Engineer: The surface this binder covers is built mainly from two helices of the target, with greasy and aromatic side chains in the middle and charged ones around them. The target is a DUF982 domain-containing protein from Hyphomicrobiales, and the binder is a 69-residue minibinder.

Target sequence: MSDWHFATPVRLTFGPSQQRMITNAWEAVEVLLRDWPGRRDHRYKLALVACQDALEGFRSGRIARKALVRAARMAGFGVSSR

Starting binder sequence: DEEEDEEERERMMRDMWRMIMMLIQLIEEALEMMSGGDGDNEEELSELINRLFKLIIRLMEKIAEIAAQ

This is the structural model for those sequences.
């Protein structure tokens, strides 16, 4: 359960006044399923799966974080590690 | 305080049901792609569907936990 936490938060910027601070795989799933304004392409699906695996304990939160960041960058969103 | 807690609980449950509905939509989209007969991603799509279903189960478990509080 707690293994899904990110060691360092991720700030996603979807627009000038649209930012989300994401601190764990659960919050990542929330943004992917509720608030994702981009296309749900292959990279998006990989991020969703990695976050799901982290929630199940199959994969680390670190890997889930990387997958989320990769999907966000490919979608053209702003990504900050702070 | 009790009103604030109850409103927050209802919001959390509502959000989780919305997430379940989105997951169902993603599963329907994957099933449509498989029946379309492309054949290139059939195994990958099947695995995606299985993982999306597992996430639905997790969300339903979380809803039950919140409802039991």
């Amino acid at each position: 359960m707690s293994d899904w936490h990110f060691a360092t938060p991720v700030r996603l910027t979807f627009g000038p006044s649209q930012q989300r601070m994401i601190t764990n795989a659960w919050e990542a799933v929330e943004v992917l399923l509720r608030d994702w304004p981009g296309r749900r392409d292959h990279r998006y699906k990989l991020a969703l799966v990695a976050c799901q695996d982290a929630l199940e304990g199959f994969r680390s939160g670190r890997i889930a974080r990387k997958a989320l960041v990769r999907a966000a960058r490919m979608a053209g969103f702003g990504v900050s590690s702070r | 305080d009790e009103e604030e807690d109850e409103e927050e609980r209802e919001r959390m449950m509502r959000d989780m049901w919305r997430m379940i509905m989105m997951l169902i939509q993603l599963i329907e989209e994957a099933l449509e792609m498989m029946s379309g007969g492309d054949g290139d991603n059939e195994e990958e799509l099947s695995e995606l569907i299985n993982r999306l279903f597992k996430l639905i189960i997790r969300l339903m478990e979380k809803i039950a936990e919140i409802a039991a509080q």

Which residues matter on each side?

Analyst: On the target, W26, V29, E30, L33 and R34 lie on one helix, and K45, L48, V49, Q52, D53, L55 and E56 are helical too. R39 and R40 sit in a loop. The binder answers with two helices: M19, M22 and L23 on helix 1 reach the greasy patch, while L52, L55 and L59 contribute from helix 2. Structures and outcomes alike are computed: each call of better or worse comes from scoring a predicted complex, not from a binding measurement.

Engineer: Take L52Y first, on helix 2. What does swapping a leucine for a tyrosine do?

Analyst: The mutant is predicted to bind better than the starting design, so Y52 enters the parent sequence. Both the old leucine and the new tyrosine pack against target L48, so the contacts alone don't explain the gain. Tyrosine's larger aromatic surface may contribute.

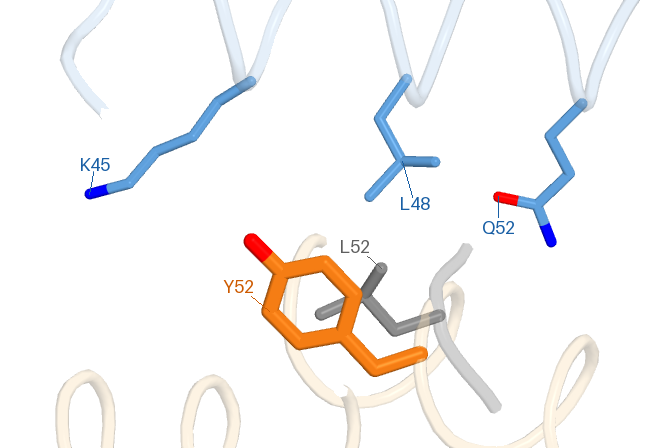
Close-up of L52Y near target K45, L48 and Q52, with the old side chain in gray, the new one in orange and the target's residues in blue. Each close-up shows one of several predicted models, with close polar atoms joined by dashes; some don't hold up in repeat predictions, and the text doesn't count them.

Engineer: On helix 1, M19V trades a long, flexible side chain for a short, branched one. How does it fare?

Analyst: The modelled interface deteriorates sharply, and M19 stays. In the parent sequence M19 packs against target W26, V29, E30 and L33. With valine, the prediction no longer settles on a reliable placement, so no new contacts can be read. The likely reason is size: valine is too short to cover what methionine covers.

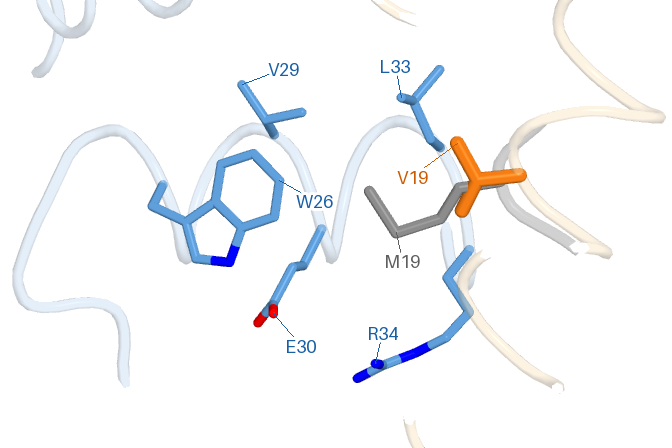
Close-up of M19V, laid onto the earlier design's pose, with target W26, V29, E30, L33 and R34.

Engineer: What about L55W, which puts a much bulkier side chain on helix 2?

Analyst: It is expected to reduce affinity, so the parent sequence keeps L55. That leucine makes only light contact with target V29, L33, L48 and Q52. The tryptophan mutant has no dependable predicted pose. Perhaps the space there is too small for so large a ring system.

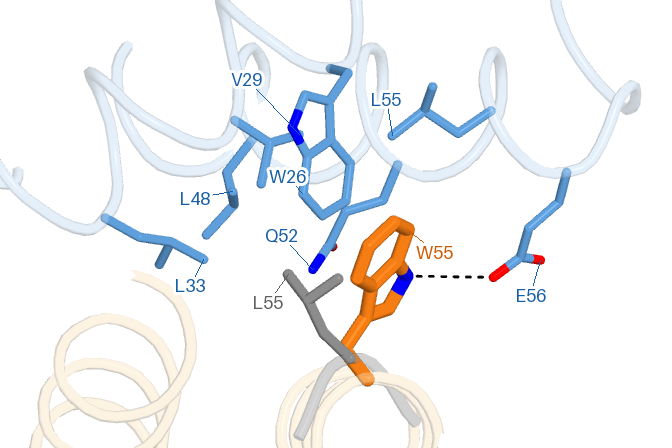
Close-up of L55W with target W26, V29, L33, L48, Q52, L55 and E56.

Engineer: And L26F, a leucine on helix 1 becoming an aromatic?

Analyst: Predicted binding is reduced, and L26 remains. This is a case where more contact doesn't mean a better design. L26 only grazes target L33, R40, Y44 and L48, whereas F26 packs firmly on all four. Meanwhile, binder Y52 loses its packing on target L48. The bulkier ring may be gaining its contacts at a neighbour's expense.

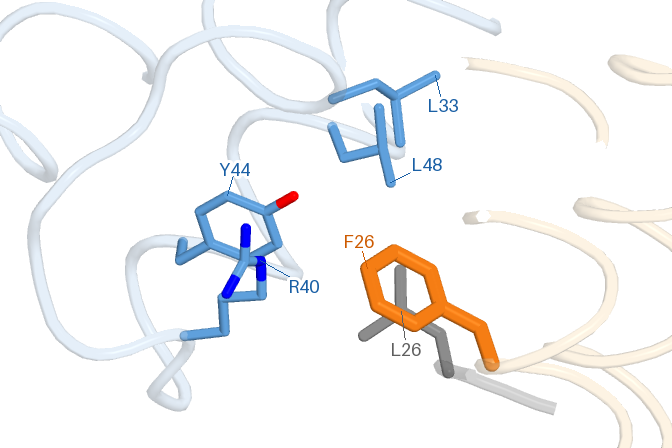
Close-up of L26F with target L33, R40, Y44 and L48.

Engineer: Now two changes together on helix 1, M19I + L26W. What happens?

Analyst: The pair is predicted to bind far worse, so neither change is kept. M19 had its broad contact with target W26, V29, E30 and L33, and L26 its lighter touch on L33, R40, Y44 and L48. Neither new side chain can be placed with confidence. Isoleucine is branched and shorter than methionine, which may hurt as valine did, but the pair can't show how much of the loss belongs to each change.

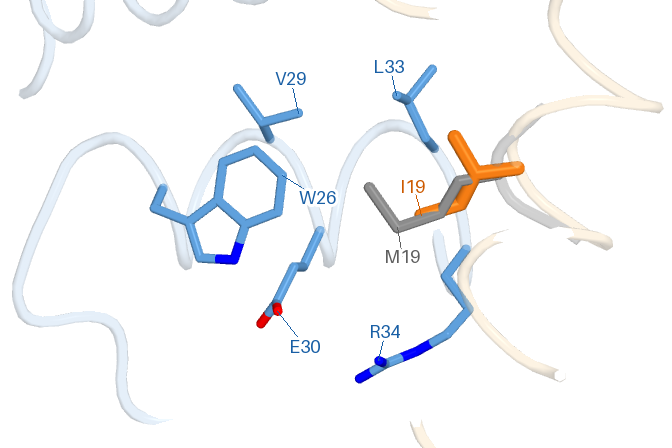
Close-up of M19I, laid onto the earlier design's pose, with target W26, V29, E30, L33 and R34.

Engineer: R14A + M19L removes a charge at one helix 1 position and reshapes a greasy side chain at another. The result?

Analyst: It is predicted to impair binding badly, and the parent sequence is unchanged. R14 has no lasting contact with the target, while M19 packs on target W26, V29, E30 and L33. That makes M19L the likelier source of trouble, though the two changes were never separated. The complex again lacks a trustworthy pose.

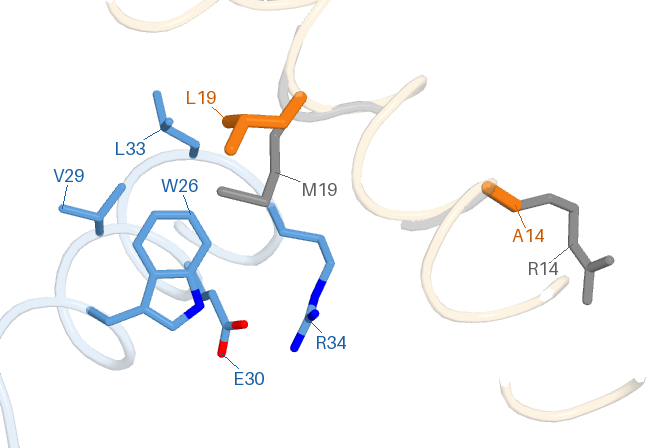
Close-up of M19L and R14A, laid onto the earlier design's pose, with target W26, V29, E30, L33 and R34.

Engineer: M16F, also on helix 1, replaces a flexible side chain with a flat aromatic one. Does that matter?

Analyst: Yes: the modelled interface improves, and F16 joins Y52 in the parent sequence. M16 has no steady partner on the target, whereas F16 packs on target W26. Binder R58 also picks up packing on target L55. An aromatic side chain is a natural partner for a tryptophan, which may be why phenylalanine suits this spot.

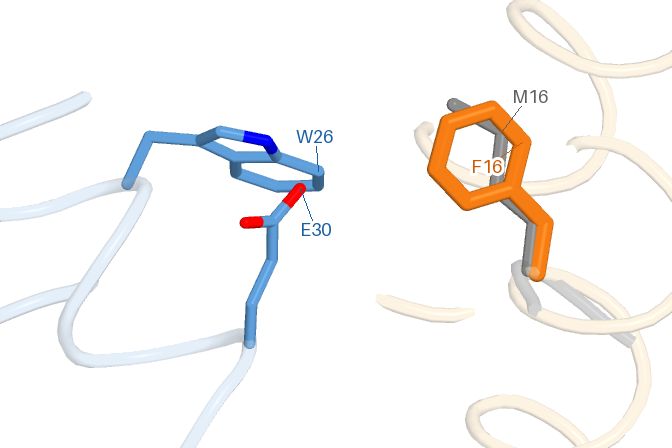
Close-up of M16F with target W26 and E30.

Engineer: Back to helix 2 with L55S, a small polar residue in place of leucine.

Analyst: Predicted binding is much reduced, so L55 stays. In the parent sequence it packs on target L48 and Q52. Serine offers little greasy surface to replace that, and the mutant's pose becomes unreliable. Taken with L55W, this suggests a position that wants a greasy side chain of moderate size.

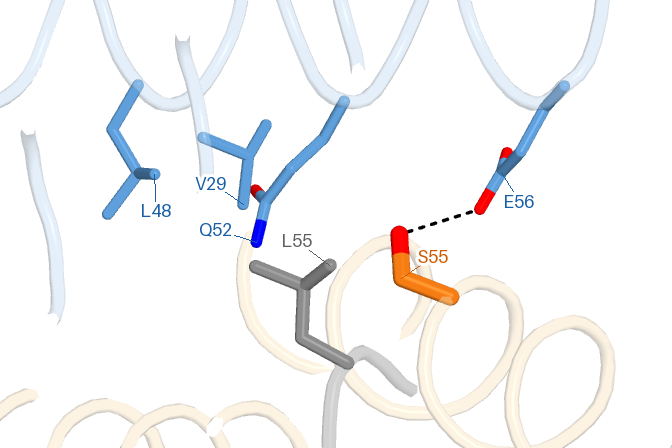
Close-up of L55S with target V29, L48, Q52 and E56.

Engineer: L23Q + L59N makes one greasy position polar on each helix. What is the outcome?

Analyst: The mutant is predicted to bind far worse, and both leucines are retained. L23 packs on target L33, and L59 on target W26. Swapping both for polar side chains probably gives up greasy contact, but with no confident pose, and both changes made at once, the loss can't be divided between them.

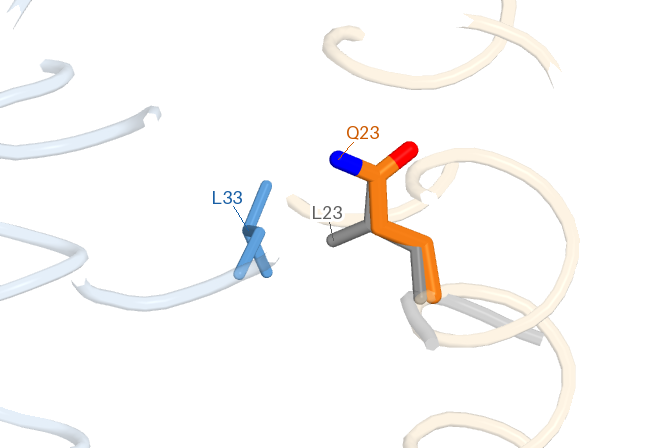
Close-up of L23Q, laid onto the earlier design's pose, with target L33.

Engineer: L26Q also makes a greasy position polar, this time alone. How does it do?

Analyst: It is expected to reduce affinity greatly, so L26 is kept. The contacts don't account for this. L26 packs on target Y44; Q26 hydrogen-bonds to Y44 and packs on R40, while binder E29 gains a salt bridge with R40. On paper that looks like a fair exchange, yet the prediction is strongly against it in this parent sequence.

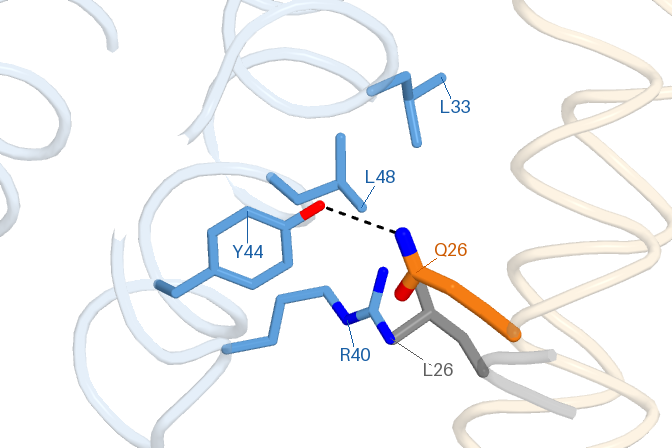
Close-up of L26Q with target L33, R40, Y44 and L48.

Engineer: And with a second helix 1 change added, R18Q + L26Q?

Analyst: Binding is again predicted to be far worse, and the parent sequence stands. R18 packs on target R34, which Q18 hardly reaches. Q26 makes the same contacts as before, and binder L55 loses its packing on target L48. Since L26Q alone already does great harm, this mutant says little about R18Q.

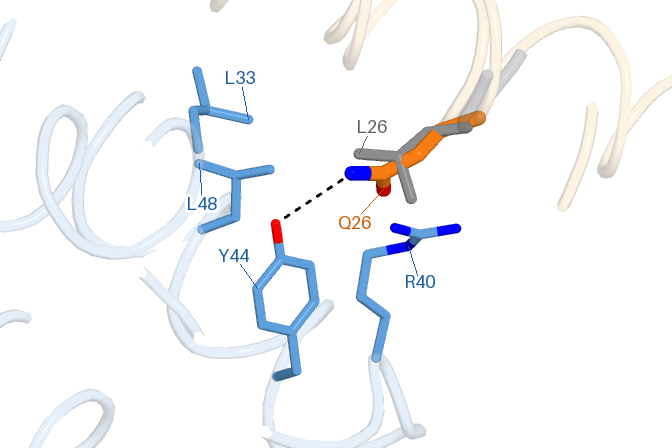
Close-up of L26Q with target L33, R40, Y44 and L48.

Engineer: L23N + L26M puts a polar residue at 23 and a flexible greasy one at 26. What does that give?

Analyst: The modelled interface deteriorates heavily, so neither change is adopted. L23 had been packing on target L33 and L26 on target Y44; the mutant's own contacts can't be read reliably. Asparagine's polarity against L33 is a plausible cause, but L26M was changed at the same time.

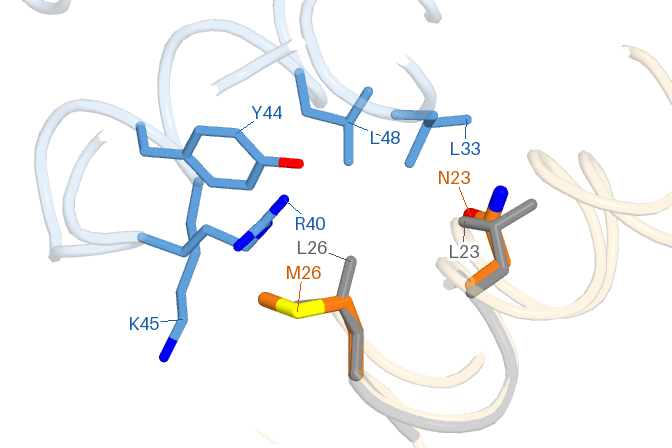
Close-up of L26M and L23N, laid onto the earlier design's pose, with target L33, R40, Y44, K45 and L48.

Engineer: R51F + L59A has two changes on helix 2: a charged residue becomes aromatic, and a leucine shrinks to alanine.

Analyst: This mutant is predicted to bind far better, and F51 and A59 both enter the parent sequence. R51 had packed on target V49 and formed a salt bridge with D53. F51 packs on K45, L48 and V49 instead. L59 gives up its packing on W26, and A59 only brushes Q52 and E56. The whole pose shifts: binder D15 leaves R34 for W26, F16 now reaches L55 and E56, and M19 loses E30. Greasy contact from F51 may outweigh the lost salt bridge, but the two changes can't be credited separately.

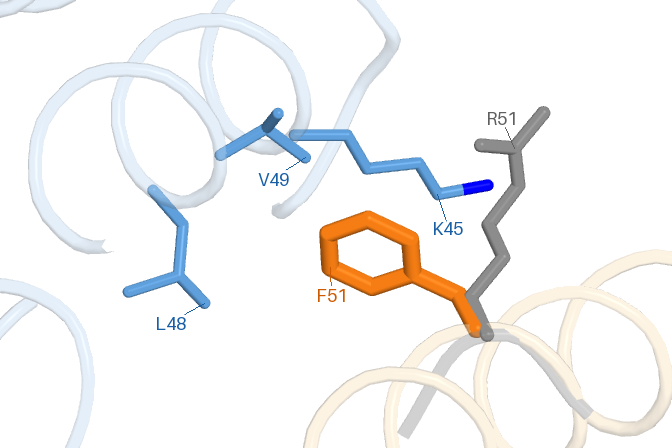
Close-up of R51F, with the old binder laid onto the new pose, and target K45, L48 and V49.

Engineer: In that new parent sequence, what does L23R do on helix 1?

Analyst: It is predicted to impair binding severely, so L23 stays. R23 still packs on target L33 and even adds a hydrogen bond to Q52. However, binder M19 and R58 both lose their packing on Q52, though M19 gains L55. A long, charged side chain probably sits poorly where a leucine had met a leucine.

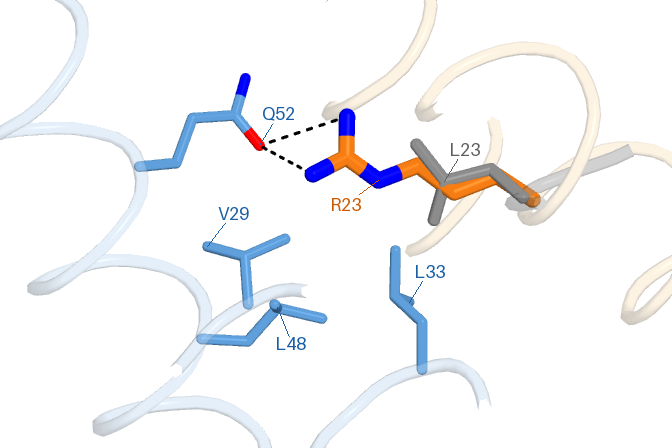
Close-up of L23R with target V29, L33, L48 and Q52.

Engineer: L26M + Y52M puts methionine on both helices. Better or worse?

Analyst: Neither: predicted binding is essentially unchanged, and the parent sequence keeps L26 and Y52. M26 holds the packing on target L33 and adds R40. Y52 had hydrogen bonds to R40 and Y44, while M52 packs on L33 and L48. Greasy contact may roughly make up for the lost hydrogen bonds.

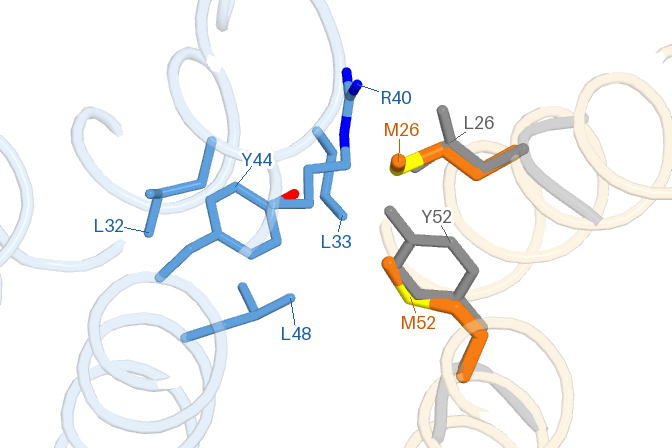
Close-up of Y52M and L26M with target L32, L33, R40, Y44 and L48.

Engineer: D15M + L26Q, both on helix 1, brings glutamine back at 26 alongside a new methionine. What now?

Analyst: The pair is predicted to improve binding, and M15 and Q26 both go into the parent sequence. D15 packs on target W26 alone; M15 packs on W4, W26 and L55. Q26 keeps the packing on L33, hydrogen-bonds to L33's backbone and to R40, and Y52 now packs on L33 too. A greasy residue suits the tryptophans better than an acid, which may help. L26Q did great harm in an earlier parent sequence, so its effect seems to depend on its surroundings, and its share here is unknown.

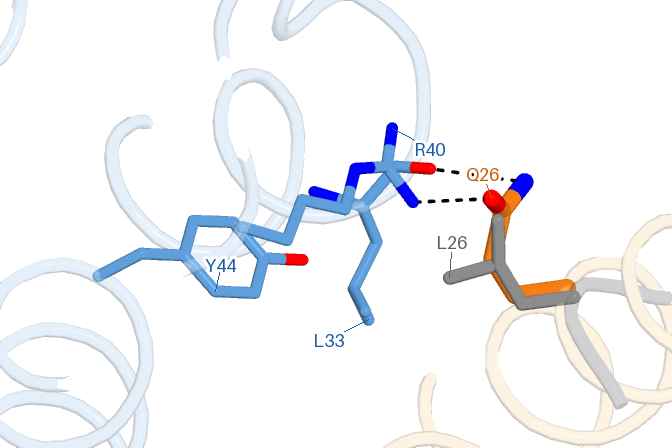
Close-up of L26Q with target L33, R40 and Y44.

Engineer: And W17Q, which removes a large aromatic from helix 1?

Analyst: It leaves predicted binding about the same, and W17 stays in the parent sequence. Neither the tryptophan nor the glutamine has a steady contact with the target, which fits the lack of effect.

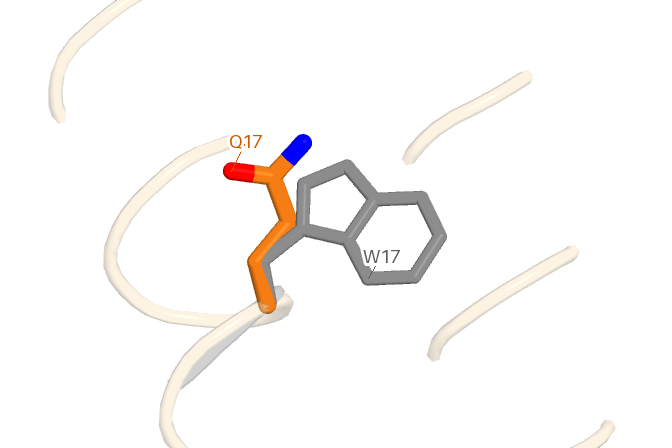
Close-up of W17Q, where no target residue is close enough to be drawn.

Engineer: So which design ends up as the best, and what holds it together?

Analyst: The best is the parent sequence carrying D15M, M16F, L26Q, R51F, L52Y and L59A. It is predicted to bind far better than the starting design, with a confident modelled interface.

Final binder sequence: DEEEDEEERERMMRMFWRMIMMLIQQIEEALEMMSGGDGDNEEELSELINFYFKLIIRAMEKIAEIAAQ

Around its greasy centre, binder R18 forms a salt bridge with target E30, E44 with R39, and R58 with D53 and E56.

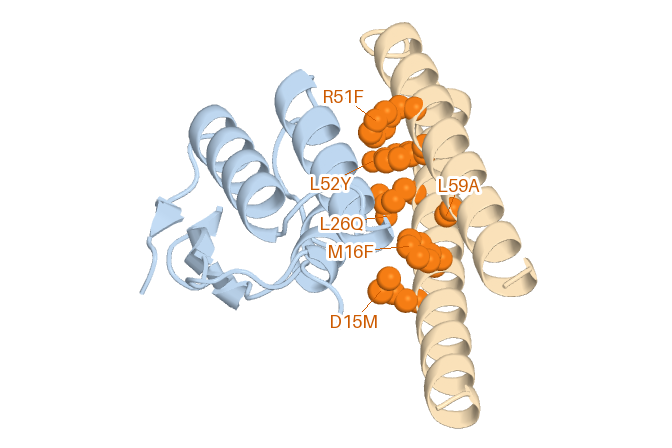
The whole final complex, with the target in pale blue, the binder in pale orange and the side chains that differ from the start as orange spheres.

Engineer: What does this target want from a binder?

Analyst: The predictions favor a greasy core with polar and charged contacts around it. Position 19 wants methionine: valine alone is far worse, and isoleucine and leucine also fail, though each came with another change. Position 23 favors leucine against target L33; arginine alone does great harm, and glutamine and asparagine appear only in losing pairs. Position 55 favors leucine, with tryptophan worse and serine far worse.

Aromatics look useful at 16, near W26 and L55, and at 52, near L48, R40 and Y44, although methionine at 52 breaks even when paired with L26M. Phenylalanine at 51 and methionine at 15 are promising greasy choices, but each arrived with a partner change, so their own worth is unproven. Position 26 depends on context: phenylalanine is worse, and glutamine goes from harmful to acceptable once the pose and its neighbours differ.

What to avoid, on these predictions, is polarity at 23 or 55, shortened or branched side chains at 19, and judging a change by its contact list alone.